# Designing a minibinder for a MoaD/ThiS family protein

The target is a MoaD/ThiS family protein from Myxococcia.

Target sequence: MKVTVELFGPQRERAGQGRLVLELPAGATVADAIRGAGLVDRVDLWVLVDGRRATRDSALADGARLTFFSPVGGG

Starting binder: SEEEYKRAVEGAGNLVMRRLRRLRRERGPEALRSRRRMSRIVRRALRRAGVRDEAIARRAWRLLMRLLGFEVAENESAEEDDQ

Computed backbone of the complex, before any changes:
């Protein structure tokens, strides 16, 4: 299944325009998408799924639109 | 433009996160549950980040409020109760 991830924060530059398309296994969760986007190390990540706050255990459907916000430390 | 919007979200979002850390420390986590207080923090952060375009500010406010856990309609604005 495919999901679209919009990134805000310093990781946006690493992903070009801050948008990724991830191919994930059926039954994937938000945690799987975080791993696919290279954000496993971020403990302060804010997550939306289809515009709603979600947890790392939330299941994803094909075509889901995710938003990840990662703040800049020390700013 | 789309880039202006993303910069607005990032700049204001960083300010919001820093403000929330202080607020949680000073008032406890329950202070973060007030929609009115969070809206004011977000709006102030957008002004401090230099966001002048009202359409961009409204769009960024909607996303930031959703990131804070509030439900926000697609066309909702940051109107207060003073209408």
């Amino acid at each position: 299944m495919k999901v679209t991830v919009e990134l805000f924060g310093p990781q946006r530059e690493r992903a070009g325009q801050g948008r990724l398309v991830l191919e994930l296994p059926a039954g994937a969760t938000v945690a799987d998408a975080i791993r696919g986007a290279g954000l496993v190390d971020r403990v302060d990540l804010w997550v939306l799924v289809d515009g709603r706050r979600a947890t790392r255990d939330s299941a994803l459907a094909d075509g889901a639109r995710l938003t990840f916000f990662s703040p800049v430390g020390g700013g | 433009s789309e880039e202006e919007y993303k910069r607005a979200v990032e700049g204001a979002g960083n300010l919001v996160m820093r403000r929330l850390r202080r607020l949680r420390r000073e008032r406890g986590p329950e202070a973060l549950r007030s929609r009115r207080r969070m809206s004011r923090i977000v709006r102030r952060a957008l002004r401090r980040a230099g966001v002048r375009d009202e359409a961009i500010a409204r769009r960024a406010w909607r996303l930031l409020m959703r990131l804070l856990g509030f439900e926000v309609a697609e066309n909702e604005s940051a109107e207060e109760d003073d209408q």

All structures and effects on binding described here are computed by a model, not measured.

## The helices facing target Trp46 and Phe8

What does L20F+L67Y do to the starting design?

Prediction: The pair is expected to hurt badly. Binder Leu20, in helix 1, has no lasting target contact, whereas Leu67, in helix 4, rests against target Trp46, Leu48 and Phe69. After the swaps, the binder cannot be placed reliably. Burying tyrosine's hydroxyl in this hydrophobic patch may be costly, but Phe20 could also be responsible.

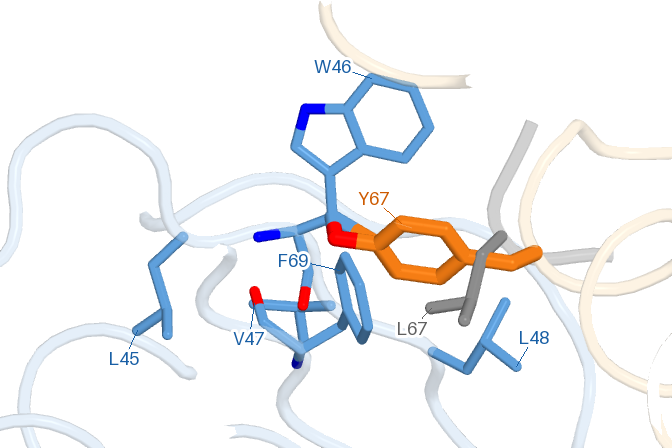
L67Y beside target Trp46, Leu48 and Phe69, with the old side chain gray, the new one orange and target residues blue. These views use one predicted model apiece and draw its polar contacts as dashes; the discussion ignores those that don't recur across predictions.

How does V16P+L67E compare with the start?

Prediction: It is predicted to be very harmful, and no dependable complex emerges. Binder Val16 only grazes target Trp46, but proline could disrupt helix 1. Glutamate at binder position 67 would bring a charge into the hydrophobic patch. Either could explain the result.

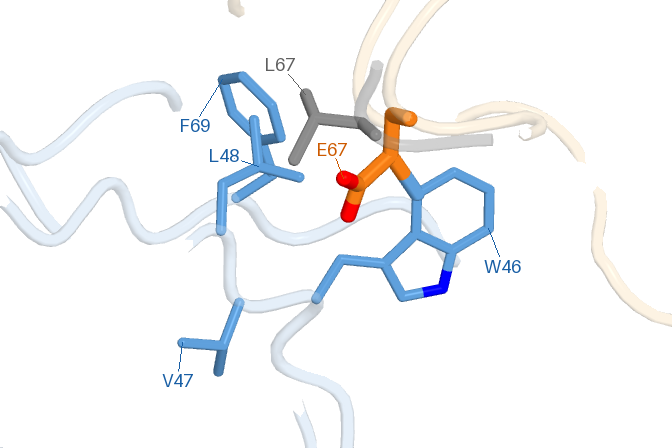
L67E beside target Trp46, Val47, Leu48 and Phe69.

What happens with G69Y alone?

Prediction: This swap is predicted to be strongly deleterious. Binder Gly69 sits in the loop after helix 4 and brushes target Arg53; with tyrosine, the binding arrangement becomes uncertain. There may be no room for a ring, or the loop may need glycine's backbone freedom.

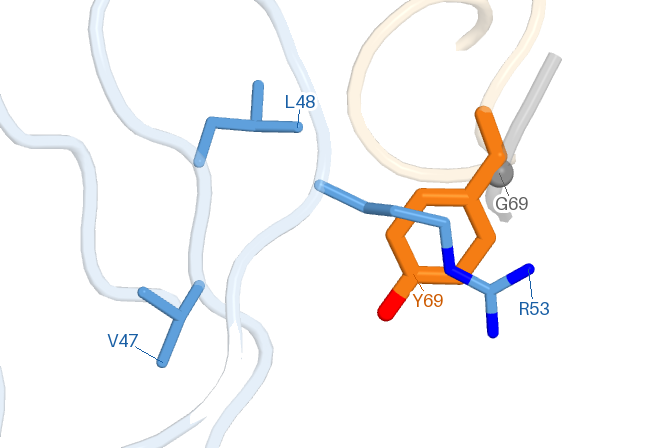
G69Y near target Val47, Leu48 and Arg53.

What follows from V9L+E10H in helix 1?

Prediction: Together they are expected to hurt greatly. Binder Val9 lies against target Phe8 and Phe69, while binder Glu10 forms a salt bridge with target Arg12 and a hydrogen bond to the backbone of target Gly9. The new design has no reliable placement. Losing the negative charge is a plausible cause, though the larger leucine may contribute.

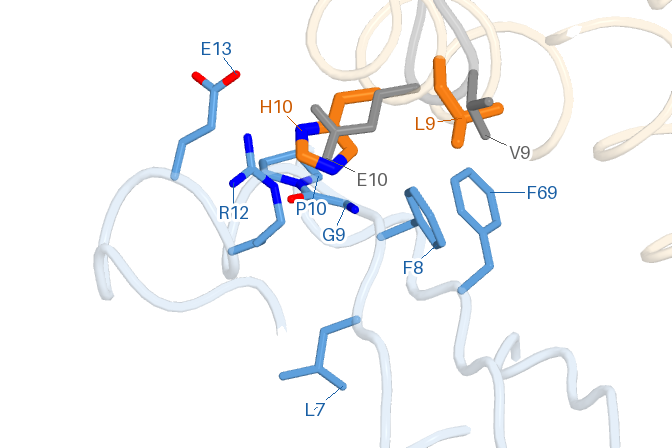
V9L+E10H among target Phe8, Gly9, Arg12 and Phe69.

How does K6I+L68D fare?

Prediction: The combination is predicted to be highly harmful, leaving no trustworthy complex. Binder Lys6 pairs with target Glu6 and hydrogen-bonds to the backbone of target Gln17, which isoleucine's side chain cannot do. Binder Leu68 covers target Trp46, a poor partner for a short, charged aspartate. The effects cannot be separated, and the start remains the best design so far.

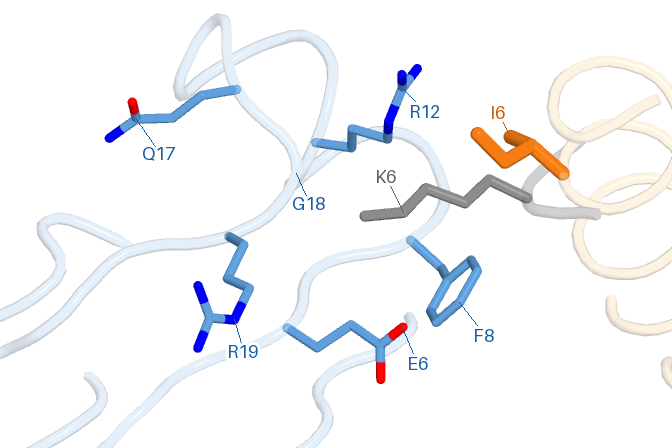
K6I near target Glu6, Phe8, Arg12 and Gln17.

## Around target Trp46 and Phe69

What does L20V change?

Prediction: It is predicted to be neutral and is not kept. Neither leucine nor valine at this helix 1 position makes a persistent target contact, so shortening the side chain probably leaves the interface alone.

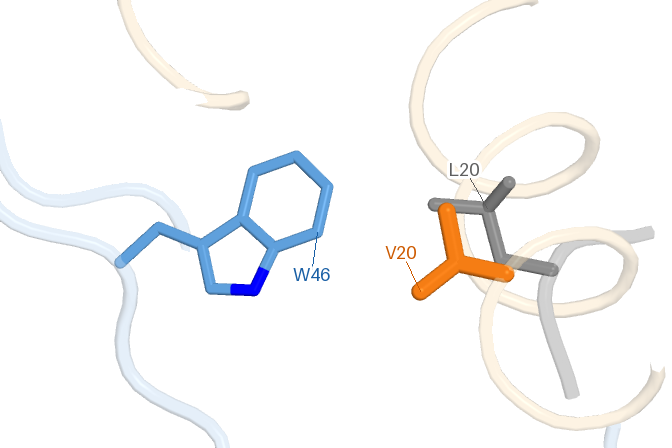
L20V near target Trp46.

What is the effect of M17A?

Prediction: This swap is expected to help, and it gives the new best design so far. Binder Met17, in helix 1, sits against target Trp46 and Pro71, and alanine keeps both contacts. Elsewhere, binder Lys6 loses its salt bridge with target Glu6. The contacts do not explain the gain, although a small, helix-favoring residue might fit here more easily than flexible methionine.

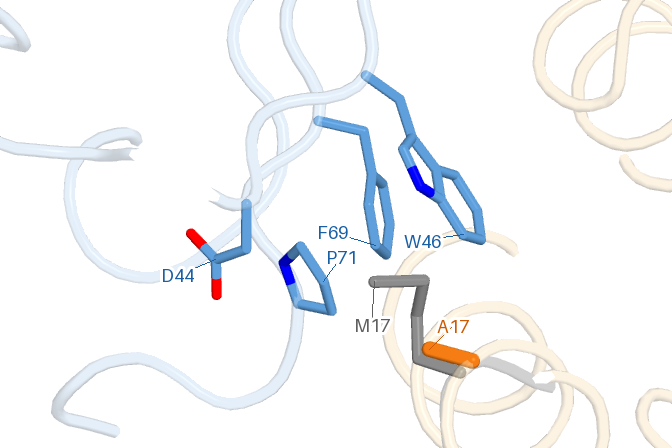
M17A beside target Asp44, Trp46, Phe69 and Pro71.

With Ala17 in place, what does L67F do?

Prediction: It is predicted to be beneficial and is carried forward with M17A. Binder Phe67 retains leucine's contacts with target Trp46, Leu48 and Phe69, and also reaches target Val47 and Thr67. The backbone hydrogen bond to target Arg53 now comes from binder Leu68 instead of position 67, and target Phe69 touches binder Glu10 instead of Val9.

The larger nonpolar ring probably fills the patch more completely. Tyrosine and glutamate may have been too polar here, but each came with a second swap.

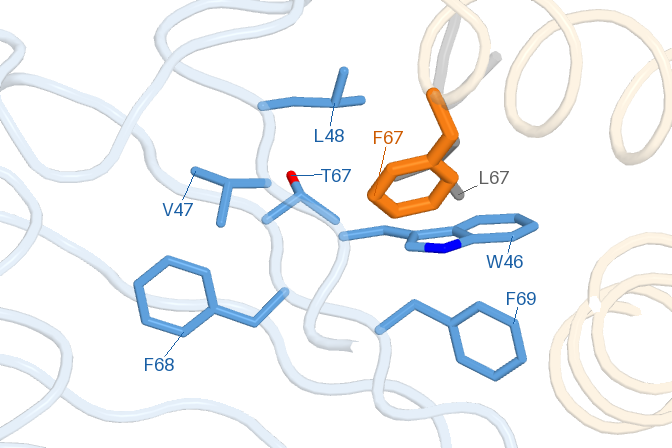
L67F against target Trp46, Val47, Leu48, Thr67 and Phe69.

## Helix 1 and the binder's tail

How does Y5K+G13A affect the best design so far?

Prediction: The pair is expected to hurt severely and is dropped. Binder Tyr5 leans on target Phe8, and binder Gly13 lightly meets target Trp46 and Phe69. With both changed, the model finds no convincing arrangement. Lysine gives up an aromatic contact, and even alanine's methyl group might crowd position 13; either could be to blame.

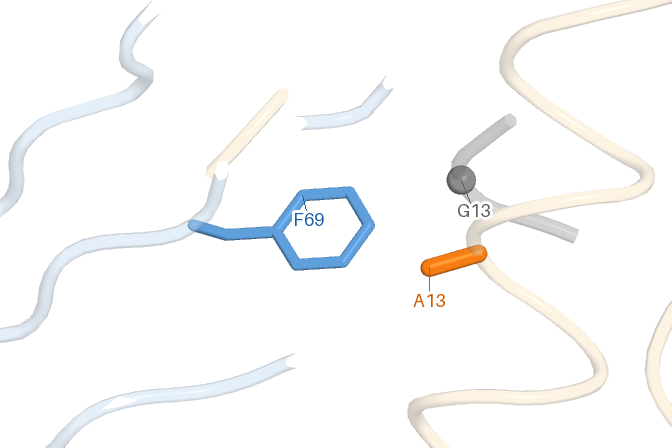
G13A near target Phe69.

What comes of E4L+A73P?

Prediction: The pair is predicted to be helpful, and both swaps join the best design so far. Neither binder position holds a target contact before or after. The only new interaction puts binder Arg7 near the similarly charged target Arg12, which does not explain a gain. Leucine might steady helix 1, or proline might stiffen the tail, but neither is tested alone.

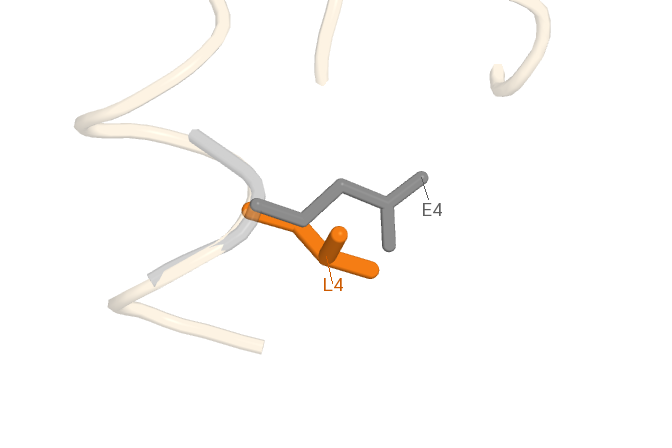
E4L, with no target residue close enough to be drawn.

What does E10H do on its own?

Prediction: It is predicted to be strongly deleterious, so binder Glu10 stays. Histidine touches target Gly9 and Pro10, but loses the salt bridge to target Arg12, the hydrogen bond to Gly9 and the packing against target Phe8 and Phe69. Binder Asn14 and Arg66 also lose packing, and a new salt bridge between binder Glu71 and target Arg52 apparently cannot compensate.

Glutamate seems suited to this spot because its carboxylate can engage both a positive side chain and the backbone. This suggests E10H contributed to the earlier V9L+E10H result.

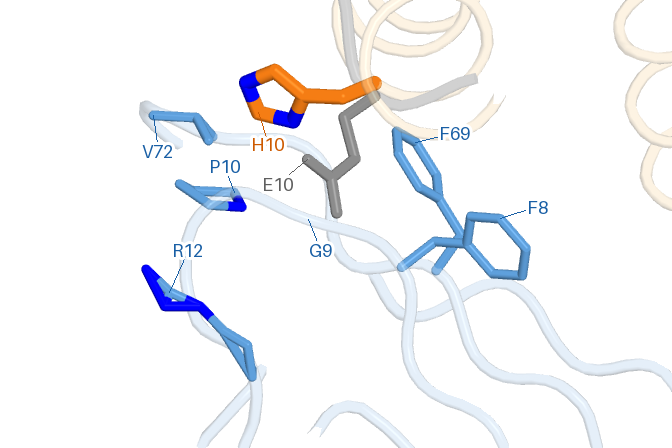
E10H among target Phe8, Gly9, Pro10, Arg12 and Phe69.

How does the binder respond to K6R?

Prediction: The swap is predicted to be harmless but brings no advantage, and is not kept. Like lysine, binder Arg6 lies against target Phe8 and Arg12. It gains a hydrogen bond to the backbone of target Gln17 but approaches the positive target Arg19, so attraction and repulsion may offset each other.

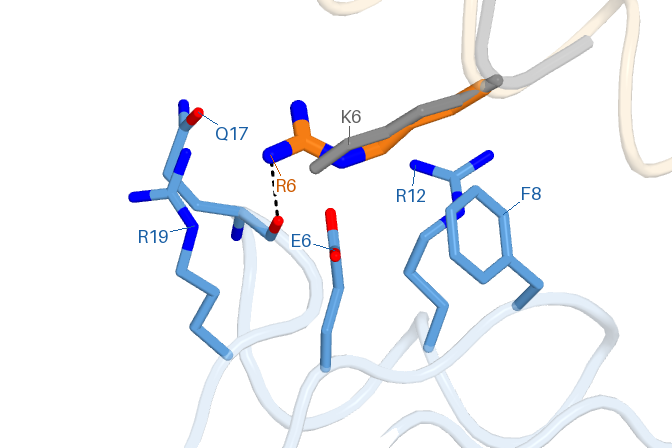
K6R near target Phe8, Arg12, Gln17 and Arg19.

What about E80A, near the binder's C terminus?

Prediction: It is expected to make no difference and is left out. Neither glutamate nor alanine at this loop position engages the target consistently, so the charge appears dispensable.

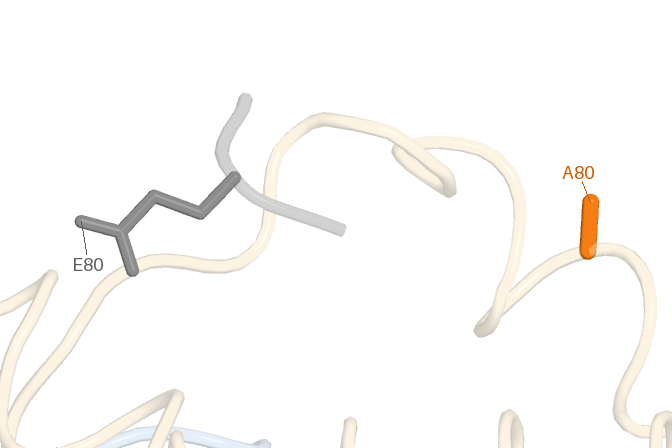
E80A, with the old binder laid onto the new pose and no target residue near enough to draw.

## Helix 4 and the start of helix 1

What does L68F do?

Prediction: This swap is expected to hurt, so binder Leu68 stays. Both residues contact target Trp46 and make a backbone hydrogen bond to target Arg53, leaving the decline unexplained by contacts. A rigid ring may fit less well here than at neighboring position 67.

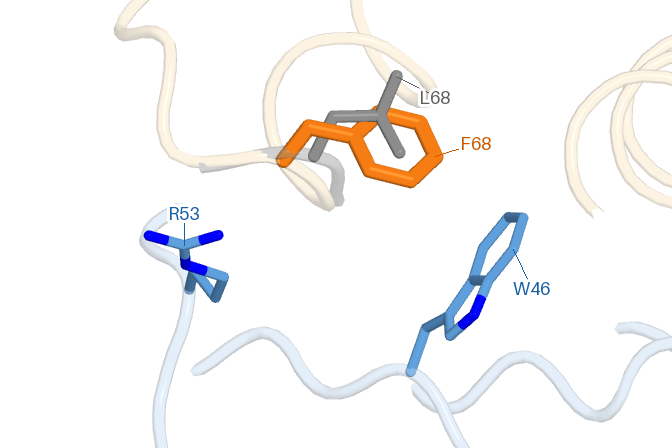
L68F beside target Trp46 and Arg53.

How does K6R+E54R compare with the best design so far?

Prediction: It is predicted to be neutral, and neither swap is retained. Binder Arg6 again rests on target Phe8 and Arg12 and approaches target Arg19, this time without the hydrogen bond to target Gln17. Binder position 54, in helix 4, has no stable target contact with either charge, which may be why the reversal is tolerated.

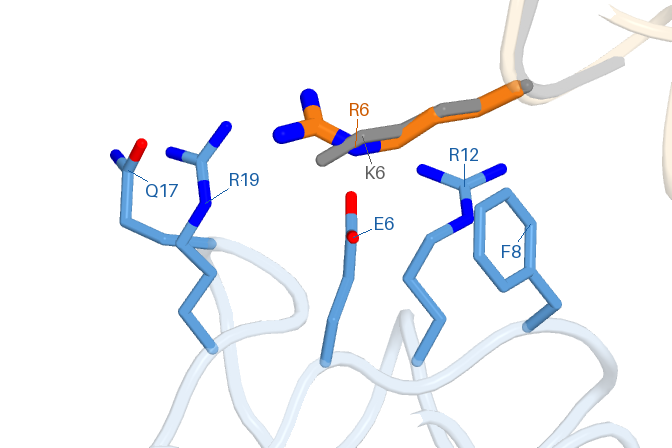
K6R near target Glu6, Phe8, Arg12, Gln17 and Arg19.

What results from E2D?

Prediction: It is expected neither to help nor to hurt, and is not adopted. Binder Glu2 sits near the negative target Glu6, while the shorter aspartate has no regular target contact. Any repulsion relieved at this end of helix 1 is probably minor.

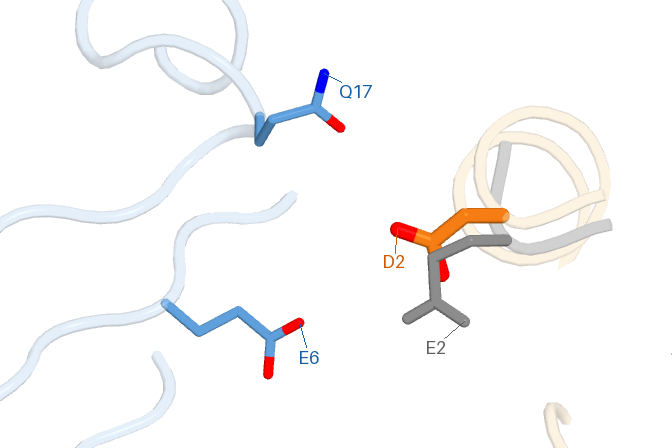
E2D near target Glu6 and Gln17.

## The whole interface

The best design overall carries E4L+M17A+L67F+A73P. Its interface is modelled with confidence, and it is predicted to bind far better than the start.

Final binder: SEELYKRAVEGAGNLVARRLRRLRRERGPEALRSRRRMSRIVRRALRRAGVRDEAIARRAWRLLMRFLGFEVPENESAEEDDQ

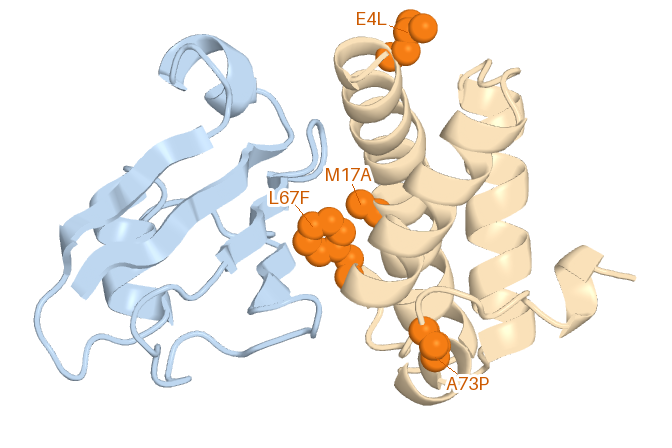
The final complex, with the target pale blue, the binder pale orange and the side chains that differ from the start as orange spheres.

The predictions favor a binder that covers the target's exposed hydrophobic strand residues with two helices. Around target Trp46, Leu48 and Phe69, size matters position by position: phenylalanine is preferred to leucine at binder position 67, leucine to phenylalanine at 68, and alanine to methionine at 17. Binder Tyr5, Lys6, Val9 and Leu63 surround target Phe8, and position 6 accepts arginine as well as lysine.

Among polar contacts, the predictions most clearly favor binder Glu10, which engages target Arg12 and the Gly9 backbone. Binder Asn14 hydrogen-bonds to the backbone of target Val72, and binder Arg21 pairs with target Asp44, though neither is varied.

The predictions argue against histidine at binder position 10 and tyrosine in place of binder Gly69. More tentatively, because the evidence comes from paired swaps, they disfavor polar or charged groups at binder positions 67 and 68, proline within helix 1, and changing Tyr5 and Gly13 together.